Scientist: The target is beta-1,4-N-acetylgalactosaminyltransferase bre-4-like isoform X1, from Cydia pomonella: MKQHMEYGIFIIEQAGTHPFNRGQLMNVGFLESQKMGSWECFIFHDVDLLPLDRRNLYQCGEQPRHLAAAVDTWDFKLPYDNLFGGVTAITLKQFKKVNGFSNRYWGWGGEDDDMFRRLWMMGYRITRYNMSVARYAMLRHSEAVPNPKRIHHLTRTKKKFKEDGLSSLKHVVIKRNLHQLYKHIIVNLKWEVDNIELLYLANMLFGDKL

The starting antibody Fv, numbered sequentially along each chain, is: VH: QVQLQQSGPELVRPGASVKMSCKASGYTFIGAYMHWVKQRPGQALEWIGMIAVRKDAETLNQKFRGKATLNVDKSSNTAYMQLSSLTSEDSAVYYCARLFQGNFYWGQGTTLTVSS VL: DIQMTQSPASLSASVGETVTITCRASENIMNYLTWYQQKQGKSPQLLVYNANKLGEGVPSRFSGSGSGTQFSLKINSLQPEDFGGYFCQHQFGLISTFGGGTKLEVK

Colleague: All structures and binding effects here come from a prediction model, not from laboratory measurement.

Scientist: What happens with VH Ala57 to Glu and VL Met30 to Phe?

Colleague: The pair is predicted to be deleterious. VH Ala57 grazes the target's Trp108, and VL Met30 rests against its Phe116 and Trp120. A charge or a rigid ring might fit poorly beside these aromatics, but the model cannot place the variant reliably. The starting design stays.

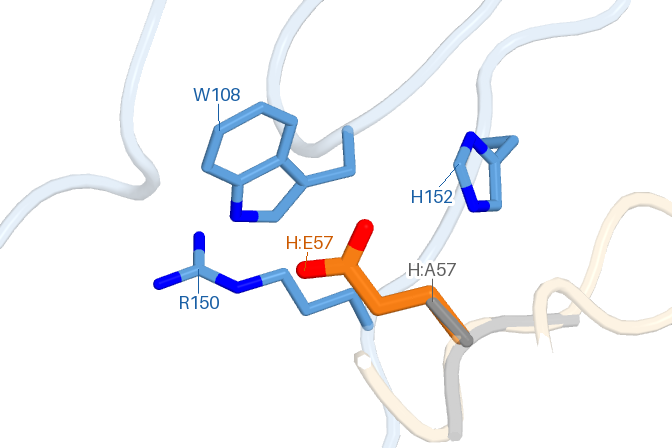
VH Ala57 to Glu, overlaid on the earlier pose near Trp108, Arg150 and His152, with the old side chain gray, the new one orange and target residues blue. These views use one predicted model apiece and draw its polar contacts as dashes; the description keeps to bonds found in a majority of the models.

Scientist: And VH Tyr33 to Ile with VL Phe92 to Tyr?

Colleague: That design is much less likely to bind, by the model. VH Tyr33 lies against the target's Pro79, while VL Phe92 nestles among its Asn82, Asp113, Phe116 and Arg117. Losing one ring or crowding the other site with a hydroxyl could matter, but no dependable pose emerges. Neither is kept.

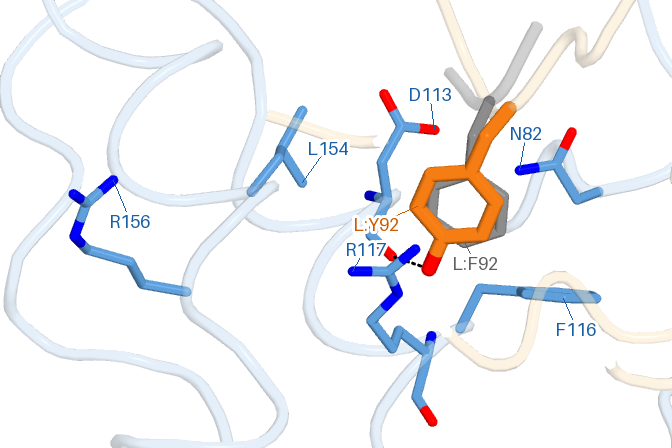
VL Phe92 to Tyr, with target Asn82, Asp113, Phe116 and Arg117.

Scientist: How about VH Arg54 to Tyr and VH Lys55 to Asn?

Colleague: This strongly outperforms the start in silico and becomes the best design so far. VH Arg54 hydrogen-bonds to the target's Thr73 and touches Met138; tyrosine instead meets Trp108 and His141, hydrogen-bonding to the former. VH Asn55 gives up lysine's salt bridge to target Asp48, stays against Trp108 and pairs backbones with Ala144. A ring plausibly suits this aromatic patch, but the pose also shifts, adding hydrogen bonds from VH Thr59 to target Arg150 and VL Tyr32 to target Asp81.

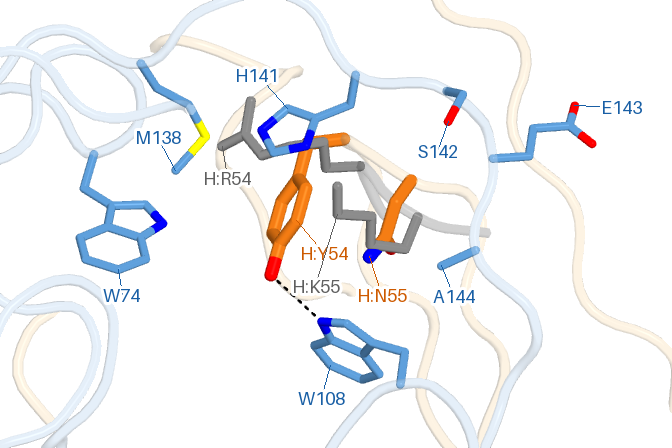
VH Arg54 to Tyr and Lys55 to Asn, with target Trp108, Met138, His141 and Ala144.

Scientist: From there, what about VH Tyr33 to Glu and VH Ala57 to Leu?

Colleague: They are predicted to be very harmful and are dropped. VH Tyr33 now contacts the target's Trp74, Pro79 and Trp108, and VH Ala57 also meets Trp108. Glutamate may put a charge in nonpolar surroundings, and leucine may be too bulky, though the variant's position is too uncertain to tell.

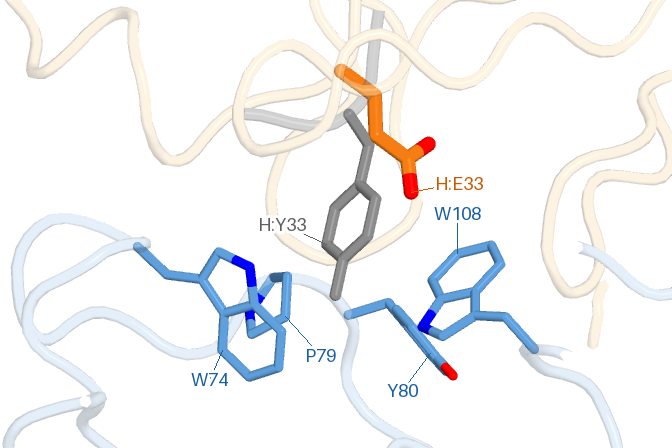
VH Tyr33 to Glu, with target Trp74, Pro79, Tyr80 and Trp108.

Scientist: What do VH Asn55 to Lys and VL Tyr32 to Phe do?

Colleague: The design underperforms badly in silico, so it is set aside. VH Lys55 keeps the target's Trp108 but loses Ala144. VL Phe32 still touches target Asn82 and Phe116 but, lacking a hydroxyl, cannot hydrogen-bond to Asp81. VH Tyr54 also loses its bond to Trp108. These losses don't single out either substitution.

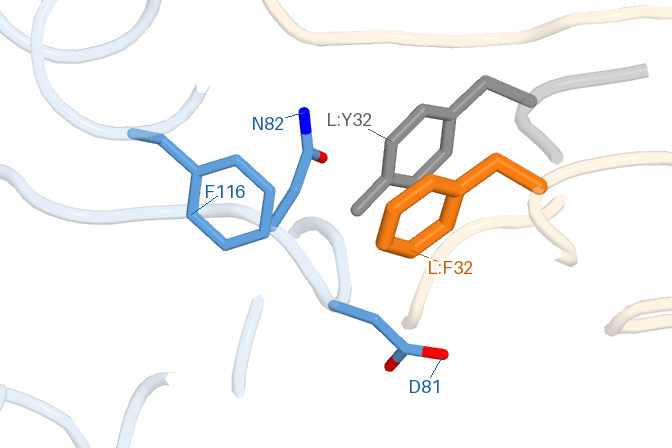
VL Tyr32 to Phe, with target Asp81, Asn82 and Phe116.

Scientist: And VH Asp56 to Asn with VL Ile95 to Tyr?

Colleague: Together they are predicted to be beneficial, giving the best design so far. VH Asp56 sits near the target's Glu143, a like charge, whereas neutral asparagine hydrogen-bonds to it. VL Tyr95 keeps contact with target Ile151 and trades Arg150 for Leu154. Relieved repulsion and nonpolar packing could both contribute.

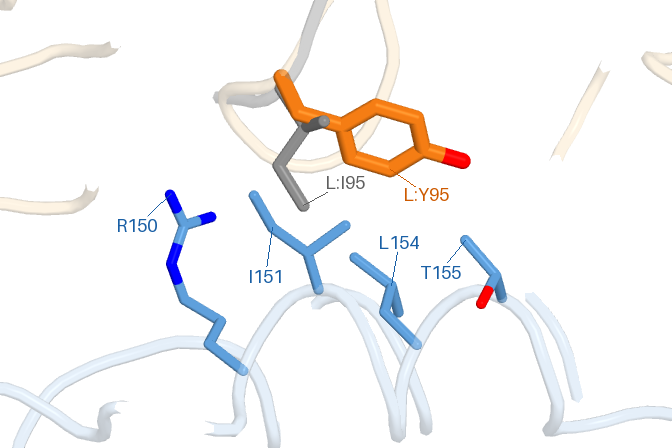
VL Ile95 to Tyr, with target Arg150, Ile151 and Leu154.

Scientist: What about VH Tyr33 to Phe, VH Asn55 to Lys and VH Glu58 to Thr?

Colleague: This design is more likely to bind, by the model, and all three carry forward. VH Phe33 retains the target's Trp74 and Pro79 and exchanges Trp108 for Tyr80, while VH Tyr54 gains Thr73 and Trp74 but loses its hydrogen bond to Trp108. VH Lys55 preserves the backbone pairing with target Ala144 this time, so lysine's effect may depend on context. VH Thr58, like the glutamate, only brushes target Pro146. No substitution can be credited alone.

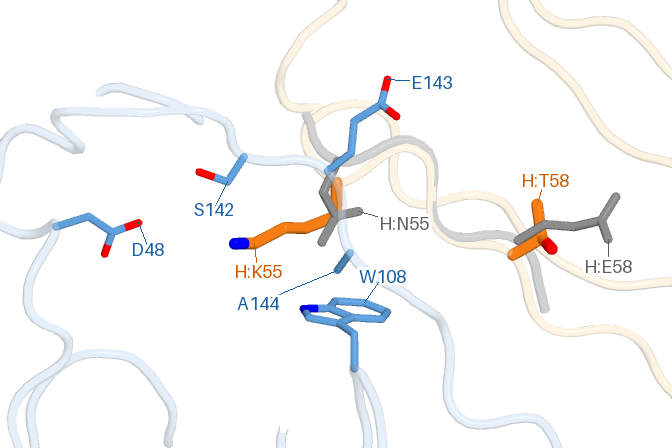
VH Asn55 to Lys and Glu58 to Thr, with target Asp48, Trp108, Glu143 and Ala144.

Scientist: How do VL Met30 to Tyr, VL Tyr32 to Ser and VL Leu94 to Tyr fare?

Colleague: They are predicted to be strongly deleterious and are discarded. VL Tyr30 adds the target's Phe116 to its Trp120 contact, but VL Ser32 loses Asp81 and Phe116, making only a hydrogen bond to Asn82. VL Tyr94 leaves target Tyr80 for Trp108, Gly109 and Arg150, and the backbone bonds from VL Gly93 and position 94 to Arg150 disappear. The new packing apparently cannot compensate.

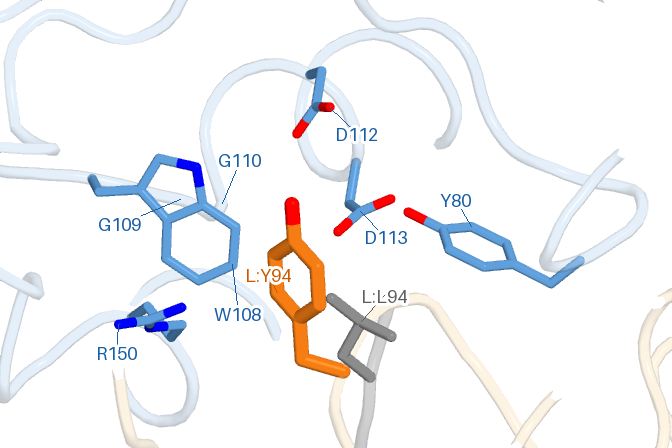
VL Leu94 to Tyr, with target Tyr80, Trp108, Gly109 and Arg150.

Scientist: And VH Ala32 to Ser with VL Gly55 to Ala?

Colleague: The predicted effect is neutral, leaving the best design so far unchanged. Neither position touches the target consistently, before or after, which may explain the tolerance.

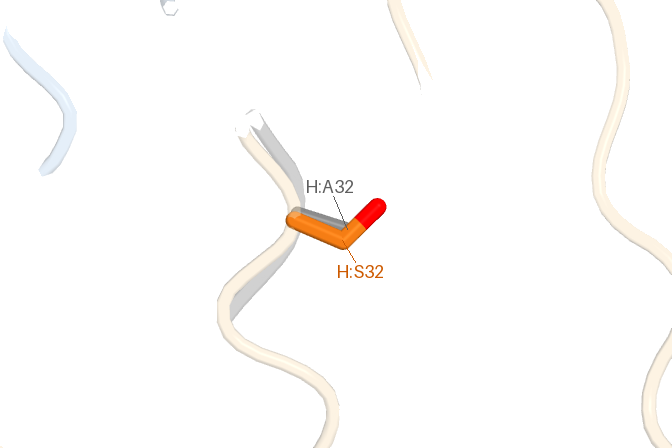
VH Ala32 to Ser, with no target residue near enough to draw.

Scientist: What comes of VH Met50 to Ser, VH Tyr54 to Pro and VH Gly102 to Ala?

Colleague: Binding becomes far less likely, by the model, and none is kept. VH Met50 only skims the target's Trp108 and Arg150, but VH Tyr54 spans its Thr73, Trp74, Trp108, Met138 and His141, and VH Gly102 pairs backbones with its Pro79. Proline removes the aromatic surface, and alanine could strain the loop. Without a trustworthy pose, both explanations are tentative.

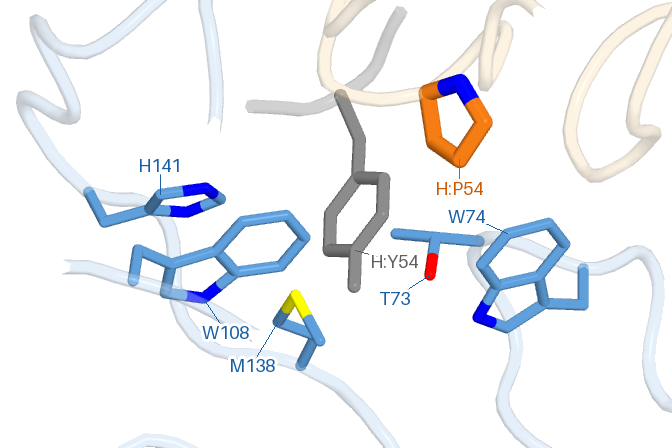
VH Tyr54 to Pro, with target Thr73, Trp74, Trp108, Met138 and His141.

Scientist: How about VH Tyr54 to Phe, VL Tyr32 to Met and VL Gly93 to Leu?

Colleague: This underperforms by a wide margin in silico and is rejected. VH Phe54 keeps its ring, but VL Met32 removes the one lying against the target's Asp81, Asn82 and Phe116. Leucine might distort VL Gly93's backbone bond to target Arg150. No convincing complex forms in the model, so the cause is unresolved.

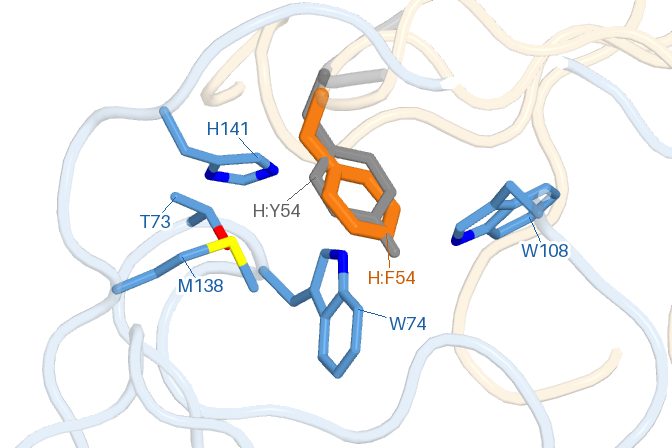
VH Tyr54 to Phe, with target Trp74, Trp108, Met138 and His141.

Scientist: And VH Tyr54 to Leu with VL Leu94 to Asp?

Colleague: That pair is predicted to be very harmful and is not retained. VH Leu54 reaches the target's Met138 and His141 but misses Thr73 and both tryptophans. VL Asp94 forms a salt bridge to target Arg150, yet lies near the negative Asp113 and loses Tyr80, while the VL backbone bonds to Arg150 go too. Repulsion and lost packing probably outweigh the bridge.

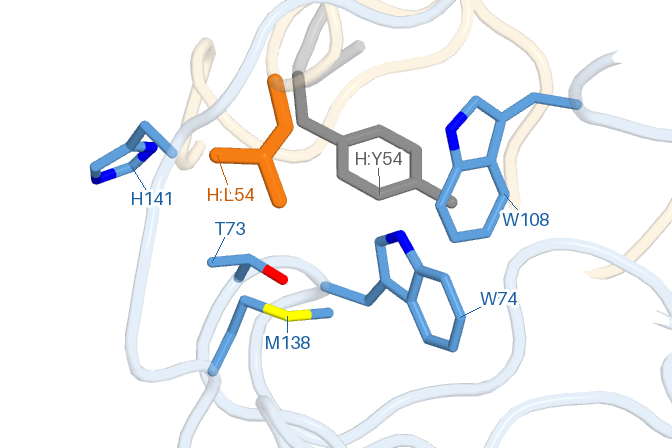
VH Tyr54 to Leu, with target Thr73, Trp74, Trp108, Met138 and His141.

Scientist: What about VH Ile30 to Leu and VL Tyr32 to Phe?

Colleague: They are predicted to be harmless, though no improvement, so neither is adopted. VH Leu30 touches the target's His141 as isoleucine does. VL Phe32 again loses target Asp81 while keeping Asn82 and Phe116. The hydroxyl thus looks dispensable here, and its removal alone may not explain the earlier drop with VH Lys55.

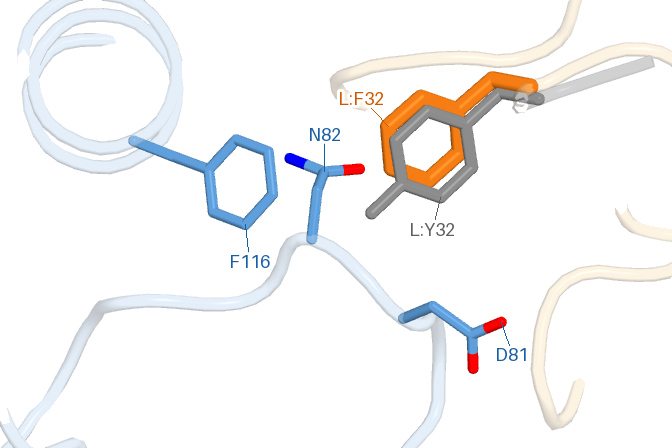
VL Tyr32 to Phe, with target Asp81, Asn82 and Phe116.

Scientist: And VH Ile30 to Thr with VH Leu99 to Asn?

Colleague: The design is much less likely to bind, by the model, and is dropped. VH Thr30 leaves the target's His141 and just grazes Thr73 and Trp74. VH Asn99 loses leucine's contact with target Tyr80, and VH Gly31 loses its backbone bond to Trp74. Polar side chains seem poor replacements against these rings, though their effects cannot be separated.

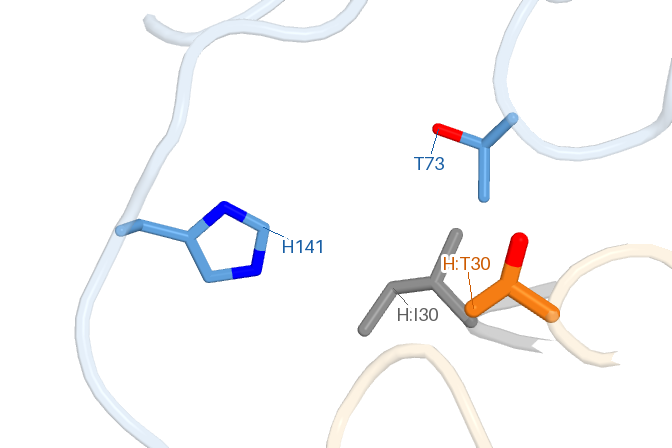
VH Ile30 to Thr, with target Thr73 and His141.

Scientist: Which design is best overall?

Colleague: The one carrying VH Tyr33 to Phe, Arg54 to Tyr, Asp56 to Asn and Glu58 to Thr, plus VL Ile95 to Tyr, with VH Lys55 restored. It far outperforms the start in silico, with a confidently modelled interface: VH: QVQLQQSGPELVRPGASVKMSCKASGYTFIGAFMHWVKQRPGQALEWIGMIAVYKNATTLNQKFRGKATLNVDKSSNTAYMQLSSLTSEDSAVYYCARLFQGNFYWGQGTTLTVSS VL: DIQMTQSPASLSASVGETVTITCRASENIMNYLTWYQQKQGKSPQLLVYNANKLGEGVPSRFSGSGSGTQFSLKINSLQPEDFGGYFCQHQFGLYSTFGGGTKLEVK

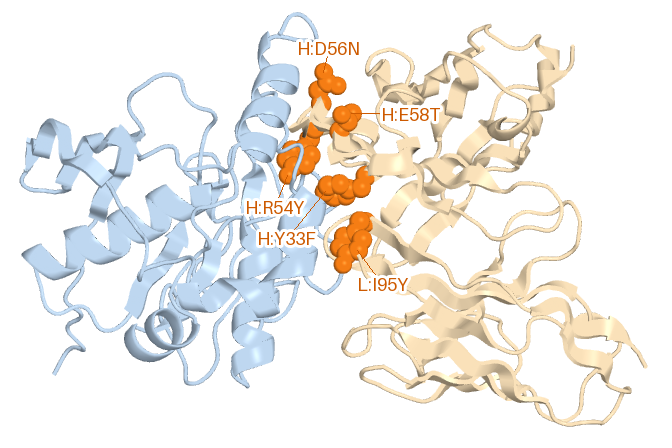
The final complex, with the target pale blue, the binder pale orange and side chains that differ from the start as orange spheres.

Scientist: So what does this target want from a binder?

Colleague: The predictions favor rings and nonpolar side chains against its aromatic patches: tyrosine at VH 54 by target Trp74, Trp108 and His141, phenylalanine at VH 33 and leucine at VH 99 by target Tyr80, and isoleucine or leucine at VH 30. On VL, they favor a ring at 32 and phenylalanine at 92 against target Phe116, leucine at 94 and tyrosine at 95 by target Ile151.

They also favor neutral asparagine at VH 56 beside target Glu143, and intact backbone bonds from VH Lys55 to target Ala144, VH Gly102 to target Pro79, and VL Gly93 and Leu94 to target Arg150. They argue against acids near target Glu143 or Asp113, shrinking the contact rings, making the nonpolar contacts polar, and enlarging VH Ala57 or those glycines. Since the substitutions all come in combinations, each preference remains an inference.